# A nanobody against PurQ

The target was the bacterial phosphoribosylformylglycinamidine synthase subunit PurQ.

Target sequence: MSQPRALVLRAAGTNCERETAWTLEQAGAEAEILHVNELLGDPDRLLLFHLLAIPGGFSYGDDLGSGVVFANQLRTRLKTQIEKFIESGKLMLGICNGFQVLLRAGLLTGRDVFDDPPRATLAWNMSGRYEDRWVDLRIVSEKTPFVSGRKVVSYPVAHAEGRFVAPDDVLDELEQDQQVVFQYVDAGGRPTQDYPANPNGASRAIAGICSKTGQVLGLMPHPERNIRPFHHPEWTRKRDLPAEASAKAGDGFELFQNAVRRAGQLVS

Starting nanobody, numbered sequentially along the chain: QVQLVESGGGLVQAGGSLRLSCAASGFTYEILTMAWYRQAPGKEREWVAAISVRNGATKYADSVKGRFTISRDNAKNTVYLQMNSLKPEDTAVYYCYVESYGDYWGQGTQVTVSA

Here is the predicted structure of the unmutated complex.
């Protein structure tokens, strides 16, 4: 079978592009890393790929710099190519700062491919601090091919501006359309506003959303940092699970496997 | 209709000061962040300073930290940039930026710092 091609698109300040590309290759994709300026030089190259990933890892101050510029480039200079990409059934993923880029570009909250103006964003953490911790997440919706099964997963977070916010009418729309994919949960698996289970104060405990078609996913936590069981800080507790469960990849790898499997169906 | 009205730019000698202001109005949704960006000729637009509307927290680019101060008037939705100890390298068009879930930009005001 021909393997799907994944583009990992970076800007100035991106530092998770190698982890993301490696994870996609482990999941079975052919991954290529490009700087956004390289793509802007030949925009139609986007259409050769089946999956676009925007990794995170901008430095703490670079979201307002590189992130705002990057999002503008997507929604203006790559508008036509992104529209064709999405209309072809192809997939997009934004992680951490990449989630903010997708939100600022209007790629997650629109009735069409782009929402103009965008109606949701990531604000400064309510604590005012950089958060570096593991969180538990409930998968609430299977509208997106990136997830399978309603379950609890654990991913690390590392951010200062991770607080998902939107107006109440937009939050209602996202819930009604099953666009809320991940929520921060407490020990009982219930969505929570309580720190540190909700590390940033995100509205309605939202940690990740998808577009109306489910083709575009954005999330604040880092699934690419939990692709093997020993990545999780409570690994020994999880080793009490049945042997077949403890031999599986970390919680985050399934997201990439699902994406690559769906993207592989697009290879002609 | 959204309006961002900038003022305070001009020509100043190195070591001098200027104060920029930007009045924001006409937003359907709440304002979350107000900020200043700048763009020198032939360079990319760069972030300078930001202030959170919710809690007043501020951030500064390293190149201006200690010289520039961002502040706002909550009652008027007006953001200010006090620029002290100006250098020729600060010469740029300065843009008011407002985040209200989307990105909103002013028309820009020229700041020129002569040697």
């Amino acid at each position: 079978m021909s393997q799907p091609r994944a583009l990992v698109l970076r800007a100035a300040g991106t530092n998770c592009e190698r982890e993301t590309a490696w994870t996609l290759e482990q999941a079975g994709a052919e991954a290529e890393i490009l700087h956004v300026n390289e793509l802007l030089g030949d925009p139609d190259r986007l259409l050769l790929f089946h999956l676009l990933a925007i990794p995170g890892g901008f430095s703490y101050g670079d979201d307002l710099g590189s992130g705002v510029v990057f999002a503008n480039q997507l929604r203006t200079r790559l508008k036509t190519q992104i529209e064709k990409f999405i209309e072809s059934g192809k997939l997009m993923l934004g992680i951490c700062n990449g989630f903010q880029v997708l939100l600022r570009a209007g790629l997650l909250t629109g009735r069409d491919v782009f929402d103009d103006p965008p109606r949701a964003t990531l604000a400064w953490n309510m604590s005012g601090r950089y958060e570096d911790r593991w969180v538990d997440l409930r998968i609430v919706s299977e509208k997106t091919p990136f997830v399978s099964g309603r379950k609890v997963v654990s991913y690390p977070v590392a951010h200062a501006e991770g607080r998902f916010v939107a107006p109440d009418d937009v939050l209602d729309e996202l819930e009604q359309d099953q666009q809320v994919v991940f929520q921060y949960v407490d020990a009982g698996g219930r969505p929570t506003q309580d720190y540190p289970a909700n590390p940033n104060g995100a509205s309605r405990a939202i940690a990740g959303i998808c577009s109306k078609t489910g083709q575009v996913l954005g999330l604040m936590p880092h699934p690419e940092r939990n692709i093997r069981p020993f990545h999780h800080p409570e690994w020994t507790r999880k080793r009490d699970l049945p042997a077949e469960a403890s031999a599986k990849a970390g919680d985050g790898f399934e997201l990439f496997q699902n994406a690559v499997r769906r993207a592989g169906q697009l290879v002609s | 209709q959204v309006q961002l009205v900038e003022s305070g730019g001009g020509l100043v000698q190195a070591g001098g000061s200027l104060r920029l202001s930007c009045a924001a109005s006409g937003f359907t949704y709440e304002i979350l962040t107000m900020a200043w960006y700048r763009q020198a000729p032939g360079k990319e637009r760069e972030w300078v300073a930001a202030i959170s509307v919710r809690n007043g927290a501020t951030k500064y680019a390293d190149s201006v930290k200690g010289r520039f101060t961002i502040s706002r008037d909550n009652a008027k939705n007006t953001v200010y940039l006090q620029m002290n100890s100006l250098k020729p390298e600060d010469t740029a068009v300065y843009y008011c930026y407002v985040e209200s879930y989307g990105d909103y930009w002013g028309q820009g005001t020229q700041v020129t710092v002569s040697a």

All structures and outcomes here are a model's predictions, and real binding may differ.

1. Swapping Y29F in the binder's CDR1 and R54Q in CDR2 gave a poorer predicted binder. Y29 had rested on target P167 and hydrogen-bonded to target D169, while R54 had lain near the like charge of target R163. Phenylalanine lacks tyrosine's hydroxyl, but no reliable pose emerged to show which swap mattered.

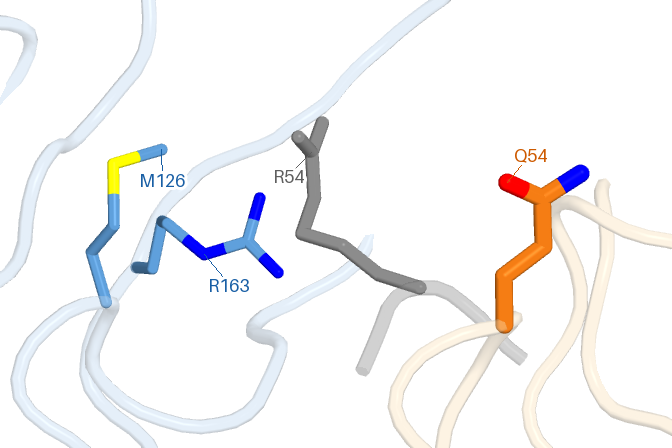
R54Q overlaid on the earlier pose near target M126 and R163, with the old side chain gray, the new one orange and target residues blue. In every panel, a dashed line is a polar contact in that particular model; some don't hold up in repeat predictions, and the text doesn't count them.

2. With Y29D and the CDR3 swap E99L, predicted affinity was about unchanged. D29 only grazed target P167. L99 still packed on target T121 but gave up glutamate's hydrogen bond to it and salt bridge to target R104, suggesting that neither was essential. The starting design remained the baseline.

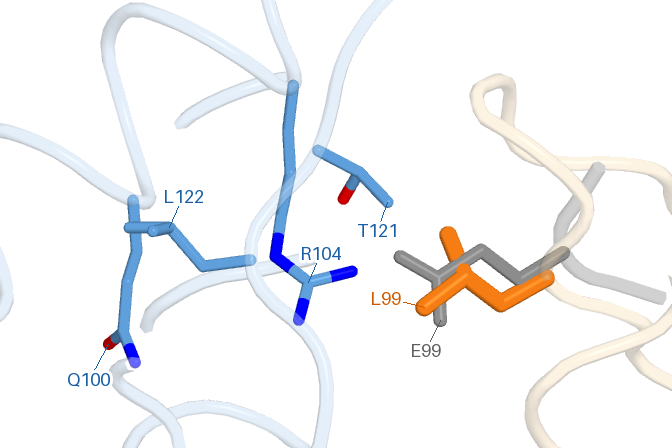
E99L beside target Q100, R104, T121 and L122.

3. The design carrying R54W and Y101W ranked far lower. In CDR3, Y101 had nestled among target R119, A120, V165, A166 and P167. The larger indole may have fitted poorly there, though the model could not place this design with confidence and R54W may have contributed.

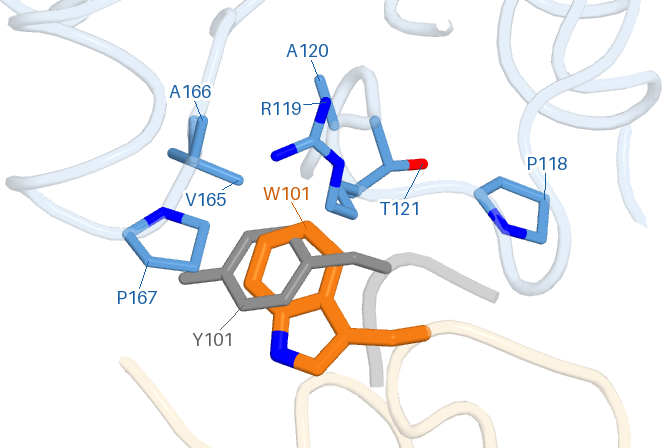
Y101W with target P118 to T121 and V165 to P167.

4. K59R, alone in CDR2, raised predicted affinity and entered the baseline. Lysine had packed on target Y60 and W124. Arginine kept the W124 contact and reached target E161 in a salt bridge, while binder R54 gained contacts with target M126 and the N125 backbone. The broad guanidinium group plausibly suited this mix of aromatic and acidic neighbours.

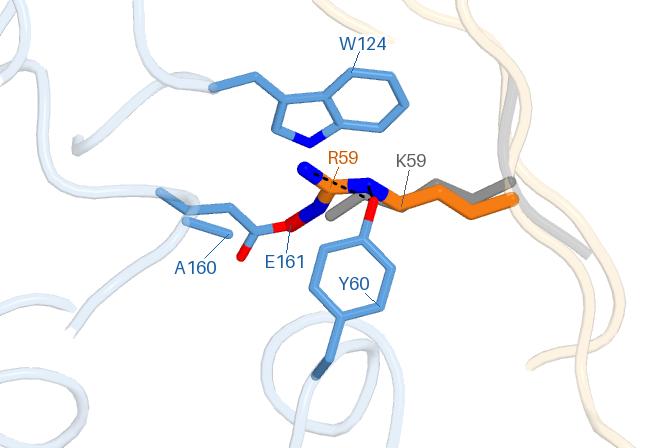
K59R among target Y60, W124, A160 and E161.

5. Combining R59G with Y104E in CDR3 was expected to hurt greatly, and left no dependable pose. Glycine removed the side chain that had engaged target W124 and E161, whereas Y104 had only brushed target P117. The loss at 59 was therefore the likelier cause, although it was not isolated.

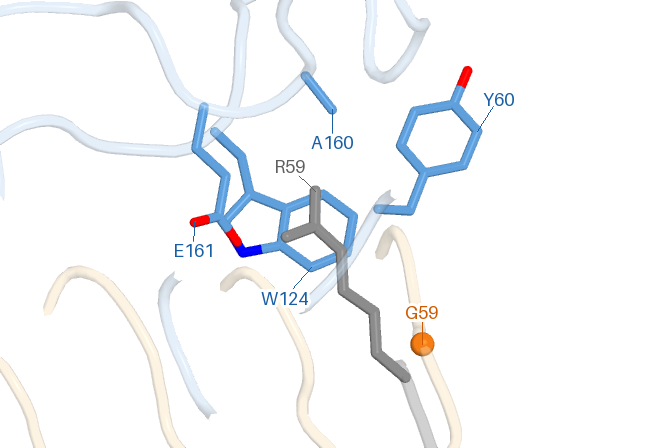
R59G with target Y60, W124, A160 and E161.

6. The modelled interface improved with R54E and E99Q, and both were kept. E54 gave up arginine's contacts with target N125 and M126 but turned a likely repulsion from target R163 into a salt bridge. Q99 lost the bridge to target R104, kept its hold on target T121 and added a hydrogen bond to the target's L122 backbone, as an amide can with a strand's carbonyls. Either swap could have supplied the gain.

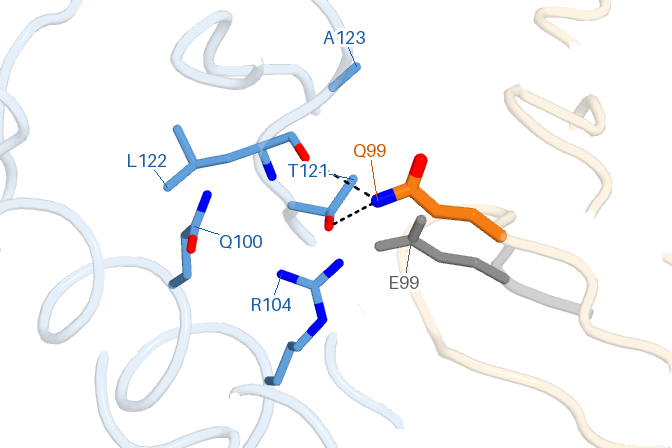
E99Q near target Q100, R104, T121, L122 and A123.

7. T33Y in CDR1 and T58L in CDR2 lowered predicted affinity. T33 had packed on target W124, but the bulkier tyrosine merely skimmed target L64 and R104, and L58 made no lasting contact. Binder Q99 lost its bond to target L122 and binder D103 its bridge to target R104, suggesting a disturbance that spread to CDR3.

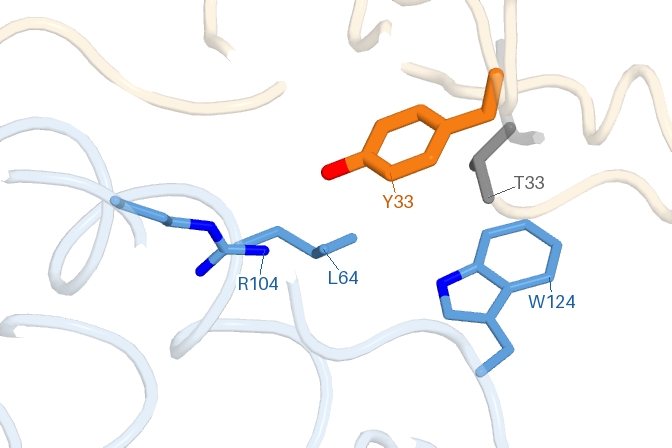
T33Y with target L64, R104 and W124.

8. A design with I51T and R59S, both in CDR2, ranked lower. T51 lost isoleucine's faint contact with target W124. S59 still packed on that ring, so the contacts explained little, though serine offered much less surface than arginine.

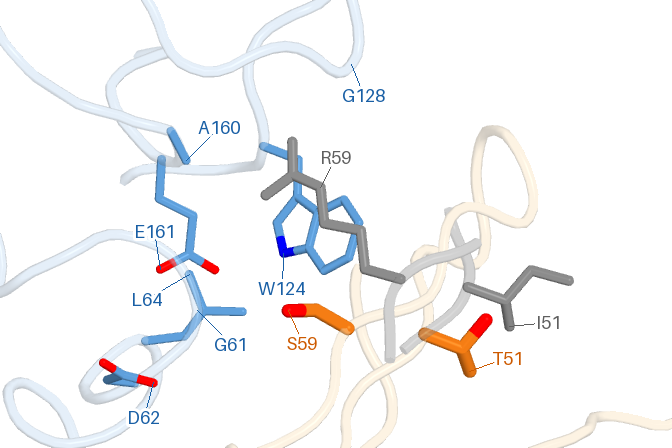
R59S and I51T near target L64, W124 and E161.

9. Y29R together with Y101S made a poorer predicted binder. R29 stayed on target P167 and gained a salt bridge to target D169. S101 also touched P167 and bonded backbone to backbone with target A120, but lost most of tyrosine's packing. The new polar bonds apparently could not replace the ring.

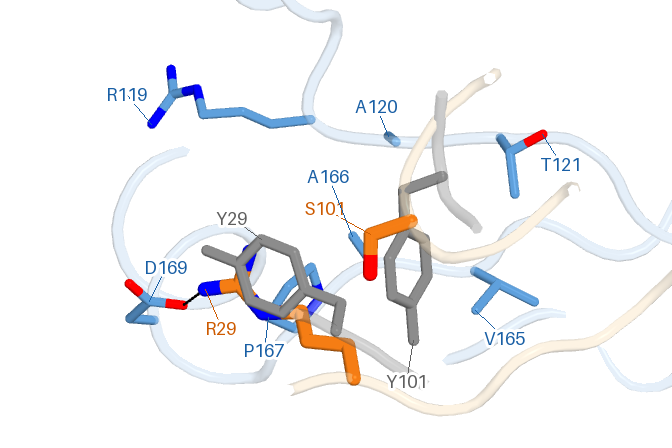
Y101S and Y29R near target R119, A120, P167 and D169.

10. Predicted affinity fell sharply with S52A in CDR2 and D103Y in CDR3. Alanine, like serine, packed on target W124. Y103 kept contact with target V68 and R104 and reached target R75, but could not form aspartate's salt bridge to R104. That lost charge pair was a plausible cause, though the serine hydroxyl may also have mattered.

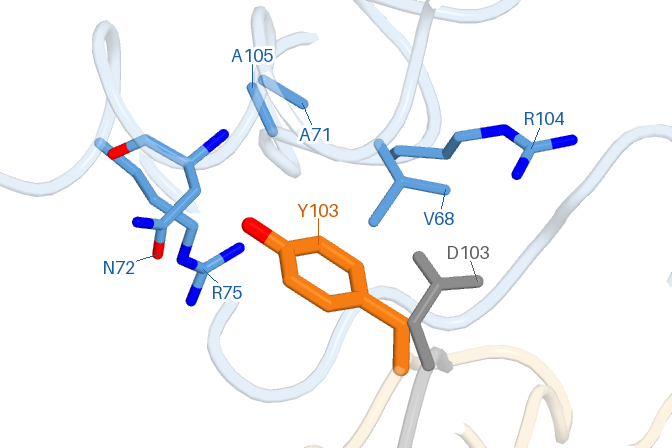
D103Y among target V68, R75 and R104.

11. Pairing R59K with Y101W gave a much poorer predicted binder, with no trustworthy pose. The swaps restored the less favored lysine beside target W124 and enlarged the ring lying against target R119 and P167. As design 3 had also lost its pose, tryptophan at 101 was the shared suspect.

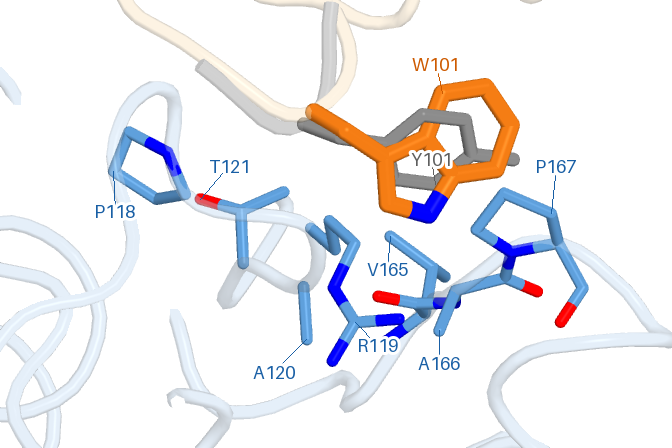
Y101W beside target R119, A120, V165, A166 and P167.

12. The CDR2 swaps S52A and A57K were expected to hurt. Both original residues had packed on target W124. Now A52 scarcely reached it, and K57 instead met target G128 and hydrogen-bonded to the target's S127 backbone. Close cover of the tryptophan seemed worth more than these new loop contacts.

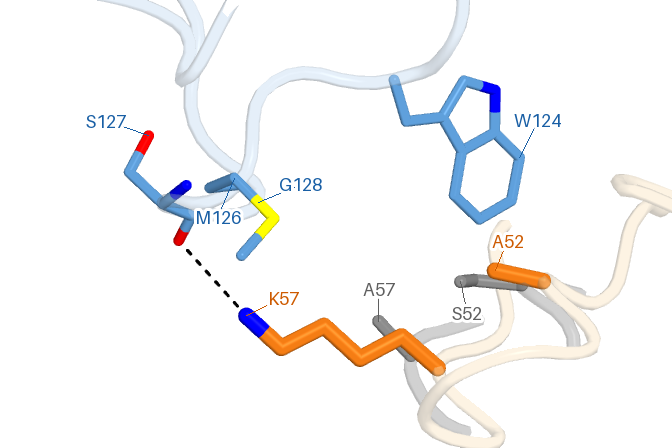
A57K and S52A with target W124, M126, S127 and G128.

13. Y97M and G102R, both in CDR3, produced a better predicted binder and joined the baseline. M97, like the tyrosine, had only glancing contact with target R104. Glycine had hardly met target P118, whereas R102 packed on target P117, perhaps giving useful cover to the proline. Binder L32 took up contact with target V165 as binder Y101 lost V165 and A166, so the source of the gain was unclear.

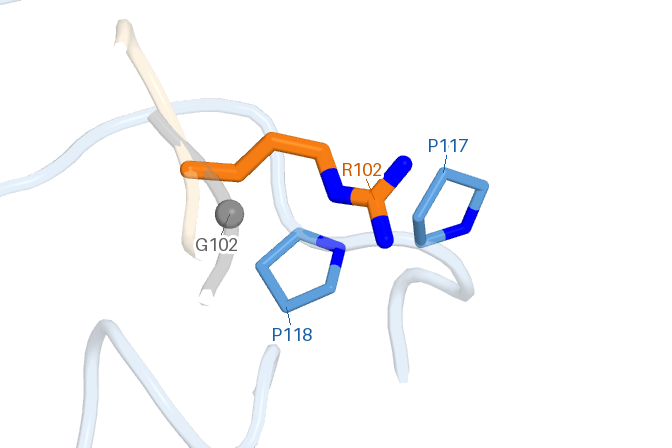
G102R beside target P117 and P118.

14. With S100T and Y104W in CDR3, the design ranked higher and became the baseline. Position 100 still only brushed target T121, and neither aromatic residue at 104 held a stable target contact. Binder Y101 regained target A166, while binder W47 and R59 left target D62. These contacts did not explain the result, which may have reflected the shape of the loop.

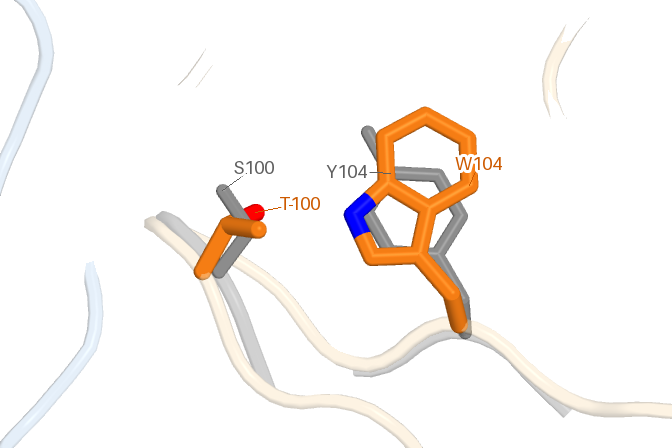
S100T and Y104W, with no target residue close enough to draw.

15. The modelled interface deteriorated with A50T and R59F in CDR2. Position 50 shifted from target W124 to L64. F59 packed on target Y60, L64 and W124 but lacked arginine's hydrogen bond to Y60. Binder S52 and A57 also came away from W124, suggesting that the new side chains unsettled the fit around it.

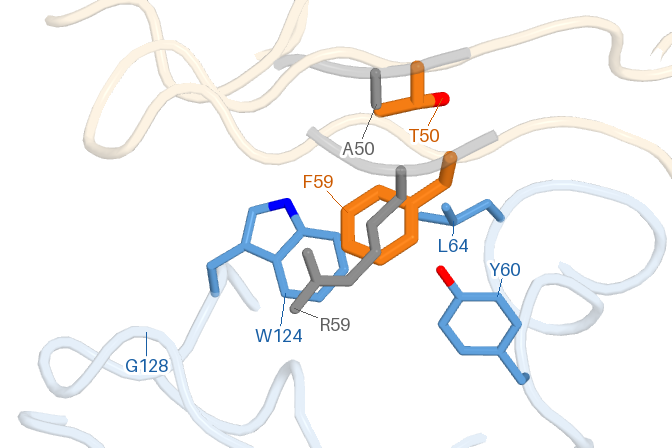
R59F and A50T among target Y60, L64, W124 and G128.

16. A50Y with R102Y ranked far lower. Y50 kept target W124, added target L64 and hydrogen-bonded to target E161, while Y102 covered target P118 as well as P117. Elsewhere, binder L32, E44 and Q99 lost their packing on target V165, V69 and T121, respectively. The added rings may have gained local contacts by displacing the rest of the binder.

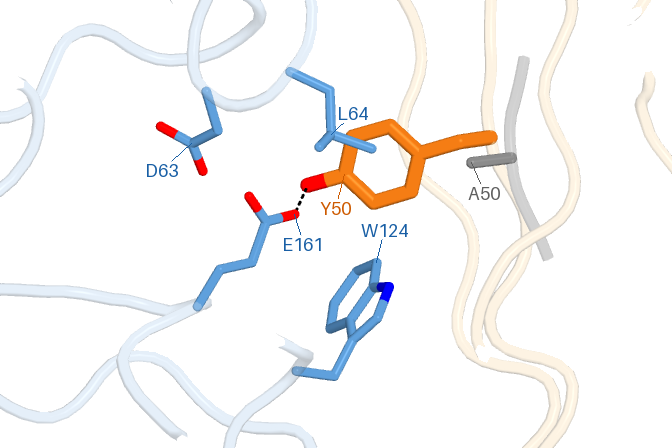
A50Y with target D63, L64, W124 and E161.

Design 14 was the best overall, a far better predicted binder than the start, with a confidently modelled interface. It carried R54E, K59R, Y97M, E99Q, S100T, G102R and Y104W.

Final sequence: QVQLVESGGGLVQAGGSLRLSCAASGFTYEILTMAWYRQAPGKEREWVAAISVENGATRYADSVKGRFTISRDNAKNTVYLQMNSLKPEDTAVYYCMVQTYRDWWGQGTQVTVSA

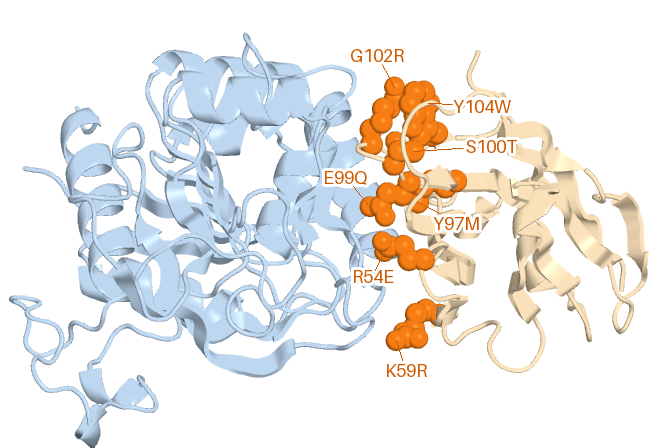
The final complex, with the target pale blue, the binder pale orange and side chains differing from the start as orange spheres.

The predictions favored surrounding target W124 with small binder residues, A50, S52 and A57, together with R59, which also hydrogen-bonded to target Y60. Only the arginine's benefit was tested alone, so the other preferences remain inferences. Acidic side chains at binder 54 and 103 paired with target R163 and R104. In CDR3, the favored arrangement put glutamine at 99 against the target's T121–A123 strand, tyrosine at 101 between target R119 and P167, and arginine at 102 on target P117. The unaltered framework residues Y37, W47 and W105 covered the target's helical surface from L64 to V68, and binder E44 formed a salt bridge with target R77.

The modelled results argued against extra bulk at binder 33, 50 or 57, replacing R59, a much smaller or larger residue at 101, and losing the charge at 103. New contacts tended not to help when they cost the established fit around target W124, T121 and R104.